The target is the phytanoyl-CoA dioxygenase PhyH from Micromonosporaceae.

Target sequence: MDHGEVGMLFLSAVDPGQGAQQPHFDAGVYPLPREVEAETNVIWALDDFTADNGATLVAPGSHRWAAARQPAADELVPVVMPAGHALVYSGRLWHAAGHNRSRATRRALICEHVLPWLRPADNHILATGVEGLRTIGPQLRRLTGVAMASEYLGLVAGRDSELWLTERP

Starting minibinder: MSDEEFERIIKQAIVVYRKMMEQGLLNVPEGMVGRDGNTFIFEITYDNGEIERVRIDVSEEELEAV

Co-folded model of the target and the binder:
């Protein structure tokens, strides 16, 4: 299954003094059994990630934990990495933004890629619009979720969505 | 960051993800990605304690094709 078919992309910033996030796993937004690998995500460090500047905390190996297990505070460790490096992780991984005790904002680029038959958190089709969808490249267009997810998912009035988009009735 | 740099990072993420899927890494292990120039190095730790390093080369041609 290709997790890169529908995506969510955003800039994440943790400001000085901002407290730690509650631990979560990204796929938990879907009403699916935890065993389903609904998404694979990437966090790109735009600033150095340090123990004290709000770097992402992860519970190592937690993507394999049973549904009832939640992380204890001492199971969460900061992902320390220089700017330009990335963490690639399953949407089942328990993690949180850490507490930023430094004086500078910590920035990251987050790329979430979900199964193509799932509704993405943002409505990229509406946000981009028909004219925008016609002008962006095919890789970016697929990430909006406008393409057919399977043989029958995504039709526009009985027609393939990308044919509808490019051919006009 | 510049619009060009931002777009490049997005394209890199897409290419890296696609290569992971093509290599059969559907249940993504916990790991870290580092860089050695234009190569991404994914260090994977498996349940049995074995460590694998996967080199993911991202060419300019591949970035332009995104």
């Amino acid at each position: 299954m290709d997790h890169g078919e529908v995506g969510m992309l955003f800039l994440s910033a943790v400001d000085p003094g901002q407290g730690a996030q509650q631990p979560h796993f990204d796929a938990g937004v879907y009403p699916l059994p935890r065993e389903v690998e609904a998404e694979t995500n990437v966090i790109w460090a735009l600033d150095d990630f340090t123990a004290d500047n709000g770097a992402t905390l992860v519970a190592p190996g937690s993507h394999r934990w049973a549904a009832a297990r939640q992380p204890a505070a001492d199971e969460l460790v900061p992902v320390v990495m220089p700017a330009g490096h990335a963490l690639v992780y399953s949407g089942r991984l328990w993690h949180a933004a850490g507490h930023n005790r430094s004086r500078a904002t910590r920035r990251a680029l987050i790329c979430e890629h979900v199964l193509p038959w799932l509704r993405p958190a943002d409505n990229h089709i509406l946000a981009t619009g028909v004219e925008g969808l016609r002008t962006i490249g095919p890789q970016l267009r697929r990430l909006t979720g406008v393409a057919m997810a399977s043989e029958y998912l995504g039709l526009v009035a009985g027609r393939d969505s990308e044919l509808w988009l490019t051919e006009r009735p | 960051m510049s619009d060009e740099e931002f777009e490049r990072i997005i394209k890199q993420a897409i290419v890296v993800y696609r290569k992971m899927m093509e290599q059969g890494l559907l249940n993504v292990p916990e790991g870290m990605v580092g860089r050695d120039g234009n190569t991404f190095i994914f260090e994977i730790t498996y349940d049995n304690g074995e460590i694998e390093r996967v080199r993911i080369d991202v060419s300019e041609e591949e970035l332009e094709a995104v």

Every structure here, and every gain, loss or tie, is computed rather than measured.

Trial 1. How should we tag the prediction for F6Y: better, worse or tie?

Result: Far better, and it becomes the baseline. The starting design has no reliable modelled placement. Now Tyr6, in the binder's first helix, rests against target Leu46 and hydrogen-bonds to target Asp47 and Arg107. The added hydroxyl probably suits this partly charged patch better than a bare ring.

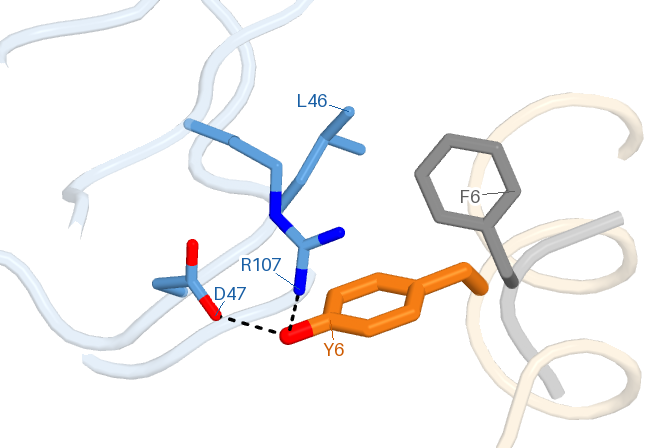
F6Y beside target Leu46, Asp47 and Arg107, with the old side chain gray, the new one orange and target residues blue. Throughout, dashed lines are the polar contacts of just the one model drawn; the description keeps to bonds found in a majority of the models.

Trial 2. Is the L26R+F40L variant predicted to be a stronger binder?

Result: No, much weaker, with no dependable pose. In the baseline, binder loop residue Leu26 lies against target His113 and makes a backbone hydrogen bond to target Thr40, while Phe40 on the binder's second strand meets target Trp44. Either the added charge or the lost ring could be responsible.

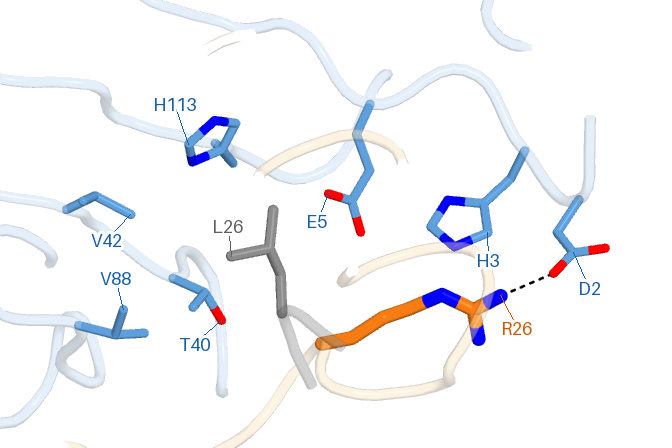
L26R with nearby target residues, including Thr40, Val42 and His113.

Trial 3. Would G31S be expected to bind better or worse than the baseline?

Result: Far worse. Position 31, on the binder's first strand, keeps its backbone hydrogen bond with target Val88. Elsewhere, binder Tyr17 loses its bond to target His113, and binder Asp47 leaves target His63 and Arg64. Perhaps even a small side chain crowds the paired strands and shifts the binder.

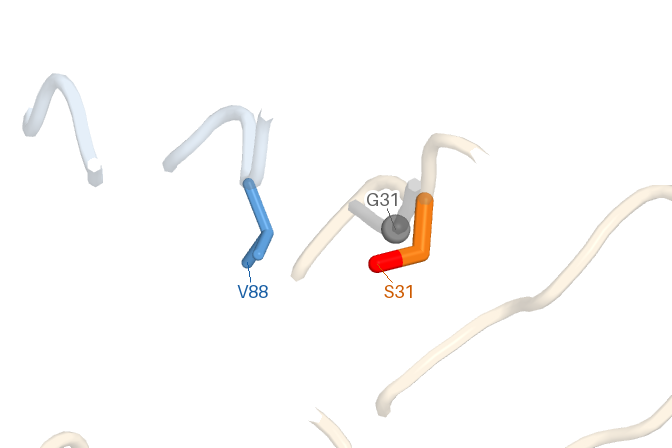
G31S beside target Val88.

Trial 4. Suppose we claim that E30M+V33I would impair predicted recognition. True?

Result: Not true; it improves, and both substitutions join the baseline. On the binder's first strand, Glu30 only grazes the target, whereas Met30 packs against target His63, Tyr89 and Leu93. Ile33 retains valine's contacts with target Trp44 and Ala86 and adds Val88. Binder Pro29 also gains a backbone bond with target Ser90. Greater hydrophobic coverage plausibly helps, though this trial cannot divide the credit.

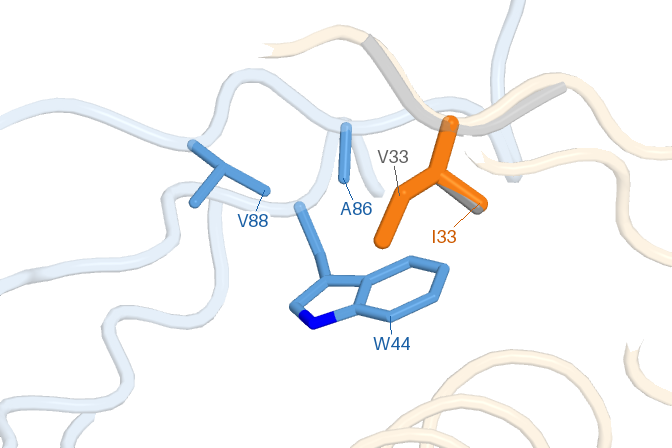
V33I among target Trp44, Ala86 and Val88.

Trial 5. Is P29S+G31S a weaker or stronger partner in the model?

Result: Much weaker, it appears, and no convincing pose remains. Binder Pro29 and Gly31 normally pair with the backbone of target Ser90 and Val88. Serine at 31 has already done harm alone, so it is the likelier cause, although losing proline's rigidity might contribute.

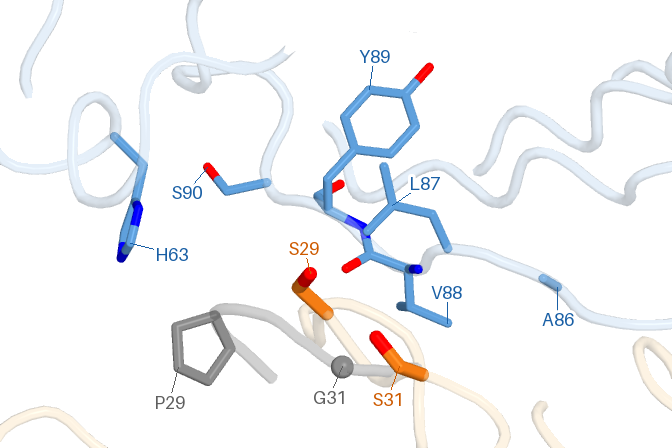
P29S+G31S near target His63 and the stretch from Ala86 to Ser90.

Trial 6. Does the binder have better predicted binding with R18N+G34K?

Result: Yes, better, and we carry both forward. On the binder's first helix, Asn18 keeps arginine's contact with target Gln139 and adds a hydrogen bond to target Arg142. On the strand, Lys34 leans on target His85, which glycine hardly reaches. Binder Ile14 also gains target Leu140 and Leu143. Removing a positive charge near Arg142 may help, but neither substitution is isolated.

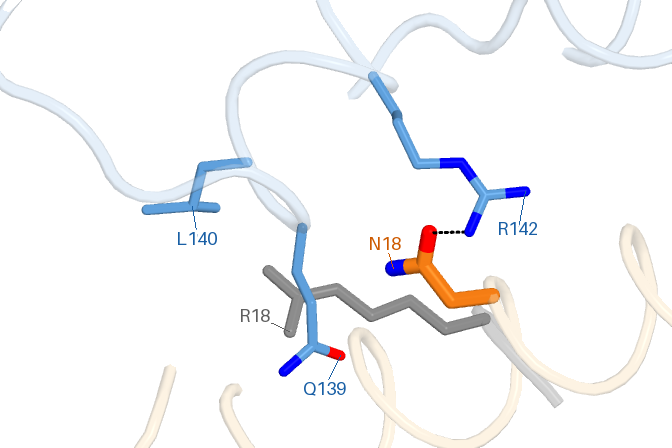
R18N near target Gln139, Leu140 and Arg142.

Trial 7. Better, worse or tie: which tag does the model give N18G+K34F?

Result: Tie, so the baseline stays. Binder Gly18 gives up the bond to target Arg142 and scarcely meets Gln139, while binder Phe34 takes over the contact with target His85. Apparently neither asparagine's bond nor lysine's charge is essential.

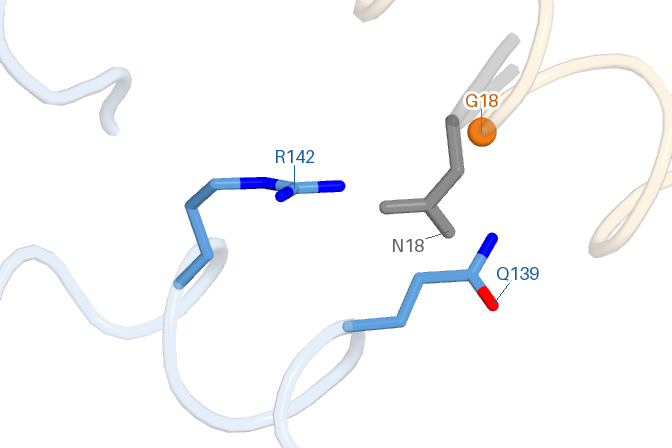
N18G beside target Gln139 and Arg142.

Trial 8. Should we expect I33Y+D47E to be a stronger binder?

Result: No, a far weaker one. Binder Tyr33 keeps its backbone bond with target Ala86 but loses isoleucine's packing on target Trp44. In a binder loop, Glu47 still touches target Arg64, yet lacks aspartate's salt bridge to it and hydrogen bond to His63. The ring may be too bulky, or the longer acid poorly placed.

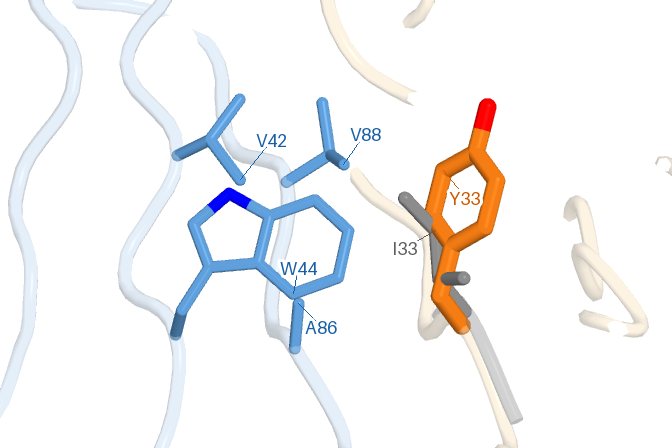
I33Y among target Val42, Trp44, Ala86 and Val88.

Trial 9. Would I10L+M20R bind better or worse than the baseline in the model?

Result: Worse. In the binder's first helix, Leu10 keeps target Leu46 and adds Leu109, while Arg20 loses methionine's faint contact with target Val88. Binder Ile9 slips off target Leu46, and binder Ile14 off target Leu140 and Leu143. A changed shape or a charge near hydrophobic surface may unsettle the helix.

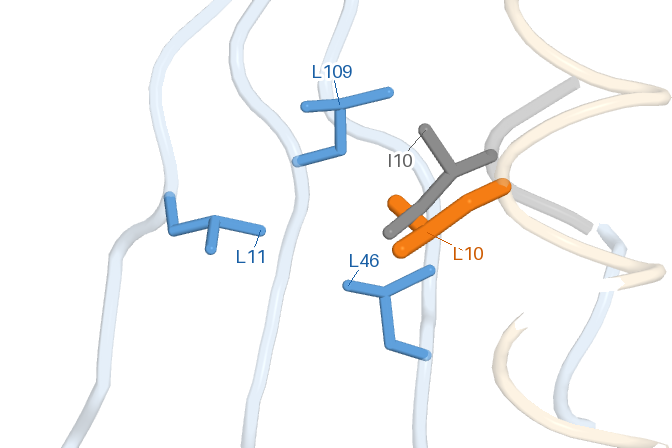
I10L near target Leu11, Leu46 and Leu109.

Trial 10. Is it true that I14V+D47A would impair predicted recognition?

Result: Not true; recognition holds steady, and the baseline stands. Binder Val14 still meets target Leu140 and Leu143, trading Leu9 for Gln139. Binder Ala47 touches target Arg64 without the salt bridge or the bond to His63. Those polar links seem dispensable, which shifts suspicion in trial 8 toward Tyr33.

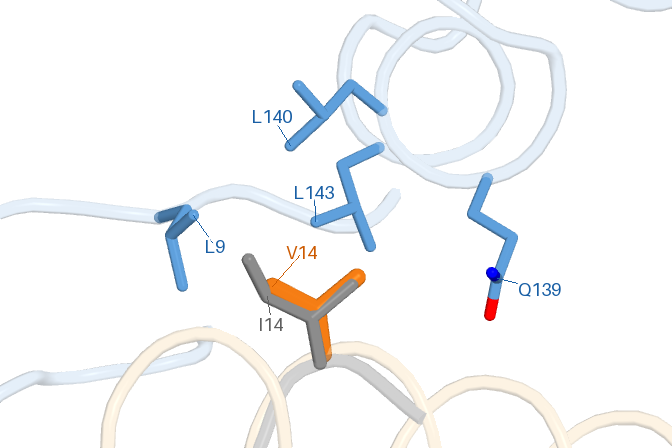
I14V among target Leu9, Gln139, Leu140 and Leu143.

Trial 11. Does N18M make a weaker or stronger predicted partner?

Result: Apparently neither, so we keep asparagine. Binder Met18 loses the bond to target Arg142 and reaches Leu140 and Leu143, just as binder Ile14 lets go of them. One hydrophobic side chain seems merely to replace another on this patch.

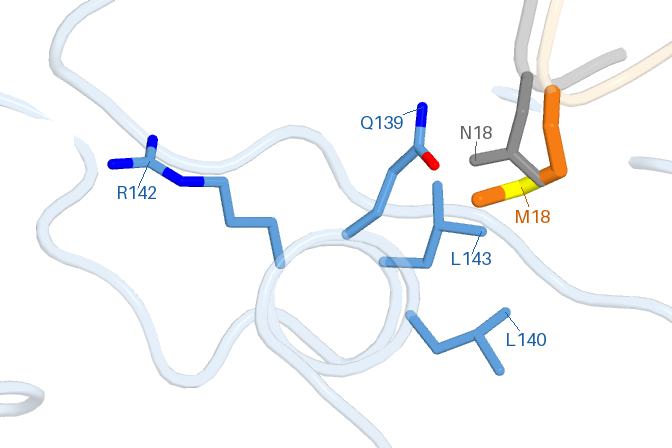
N18M near target Gln139, Leu140, Arg142 and Leu143.

Trial 12. Is the binder computed to bind better with F42Y?

Result: No, about the same, and it is not adopted. Either ring at this position on the binder's second strand lies against target Val88. The hydroxyl finds no target partner, which may explain why it adds nothing.

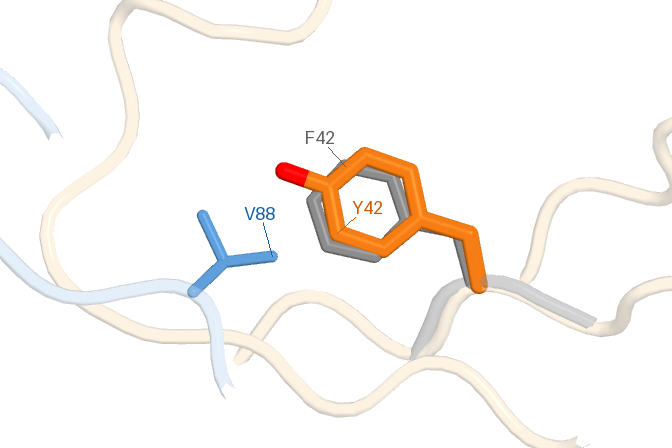
F42Y beside target Val88.

Trial 13. Which predicted tag fits the reversion I33V: better, worse or tie?

Result: Tie, and isoleucine stays. Binder Val33 drops the contact with target Val88 but preserves packing on Trp44 and the backbone bond with Ala86. Either branched side chain appears sufficient, suggesting that Met30 supplies most of the gain in trial 4.

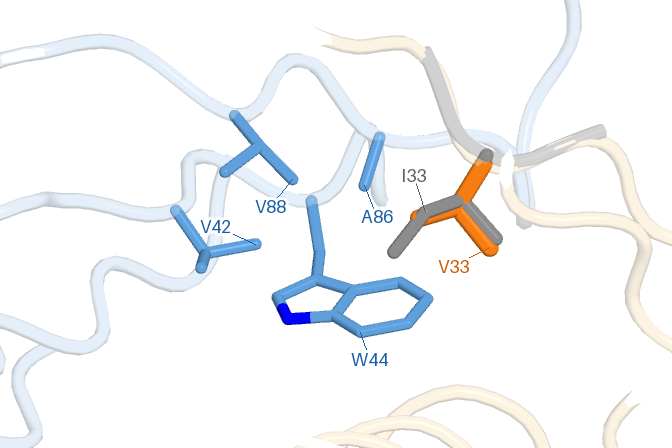
I33V among target Val42, Trp44, Ala86 and Val88.

Trial 14. Is N27E+I33Y modelled as a stronger binder?

Result: No, it is much weaker. Binder loop residue Asn27 has no lasting target contact, while Glu27 bonds to the backbone of target Met1. Binder Tyr33 again loses target Trp44, and binder Met30 again leaves target Tyr89. The repeated pattern implicates tyrosine's bulk, although it is never tried alone.

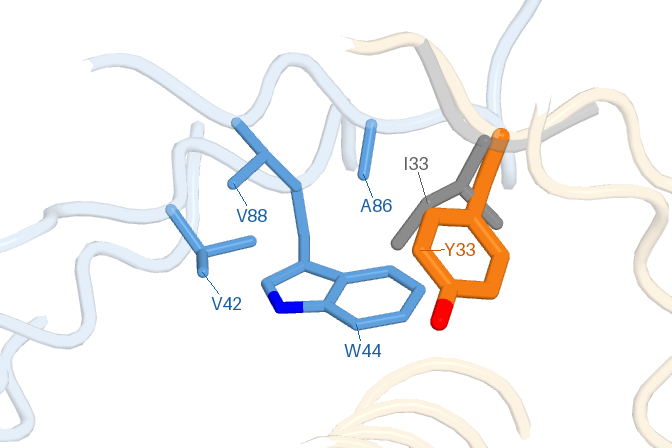
I33Y with target Val42, Trp44, Ala86 and Val88.

Trial 15. Would A65L+V66I be predicted to bind better or worse than the baseline?

Result: Neither; it is about the same, and we set it aside. At the binder's C-terminus, Leu65 only brushes target Gln139, as alanine does, while Ile66 makes fuller contact than valine. Extra hydrophobic bulk probably offers little against this polar, peripheral residue.

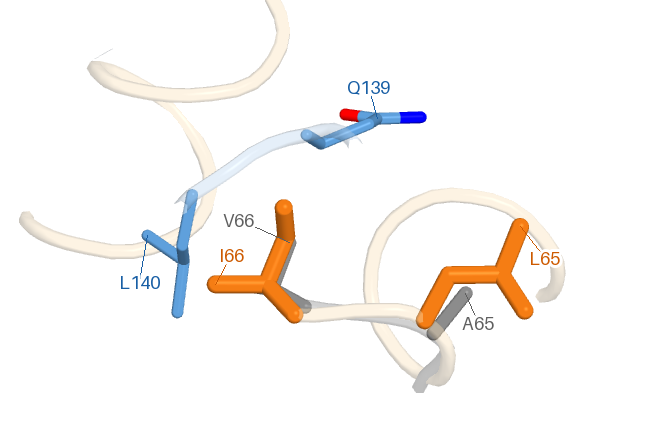
A65L+V66I near target Gln139 and Leu140.

Trial 16. Someone says Y6A+P29L would impair recognition in the model. True?

Result: Not true; it stays level, leaving the baseline unchanged. Binder Ala6 loses the bond to target Asp47 and most of tyrosine's packing. Binder Leu29 keeps the backbone bond with target Ser90 and adds contacts with Glu37 and His63, while binder Asp3 forms a salt bridge with target Arg107. These gains may compensate, or the more developed interface may no longer need Tyr6.

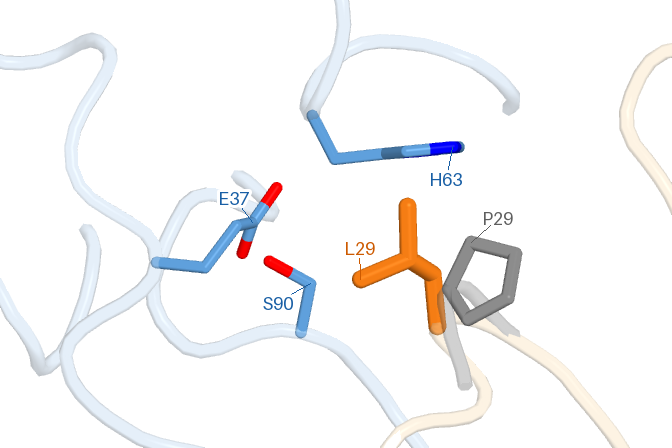
P29L near target Glu37, His63 and Ser90.

Trial 17. Is Y17F+F40M expected to be a weaker or stronger partner?

Result: Neither, it seems, so it is not kept. Binder Phe17 cannot hydrogen-bond to target His113, but still packs against it, Val42, Cys111 and Leu143, and gains Trp44. Binder Met40 loses phenylalanine's contact with that tryptophan. The ring at 17 likely matters more than its hydroxyl, and tolerance at 40 points toward L26R as the trouble in trial 2.

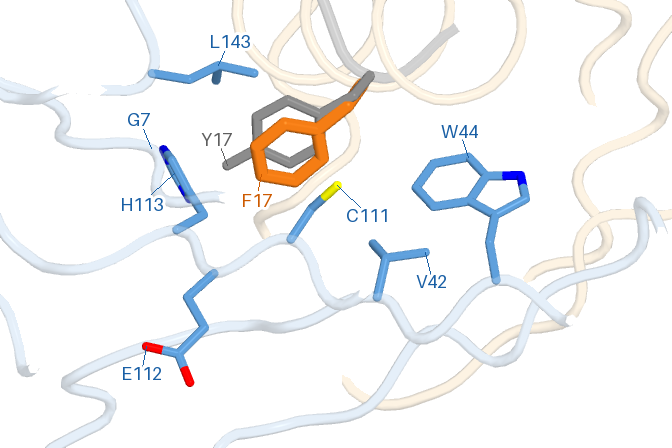
Y17F among target Val42, Trp44, Cys111, His113 and Leu143.

The best design is the baseline from trial 6, carrying F6Y+R18N+E30M+V33I+G34K. It has a confidently modelled interface and far better predicted binding than the start.

Final sequence: MSDEEYERIIKQAIVVYNKMMEQGLLNVPMGMIKRDGNTFIFEITYDNGEIERVRIDVSEEELEAV

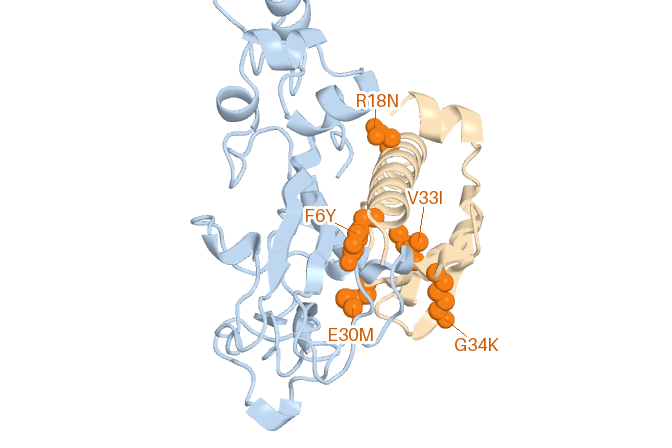
The final complex, with the target pale blue, the binder pale orange and side chains that differ from the start as orange spheres.

What does this target want? The predictions favor a binder strand, entered at position 29, that pairs with the target backbone from His85 to Ser90. They favor glycine at 31, methionine at 30 against target Tyr89 and Leu93, and isoleucine or valine at 33 against target Trp44.

Alongside the strand, they favor a helix with hydrophobic binder residues 9 and 10 on target Leu46, a branched residue at 14 by target Leu140 and Leu143, and an aromatic ring at 17 by target Val42 and His113. Binder Leu26 is best retained. Tyrosine at 6 establishes the pose, though it later proves replaceable alongside Leu29. Binder positions 18, 34 and 47 accept varied chemistry.

The clearest thing to avoid is serine at binder position 31, followed by tyrosine at 33. Arginine at 26 and the pair I10L+M20R are also disfavored, though the evidence comes only from combined substitutions.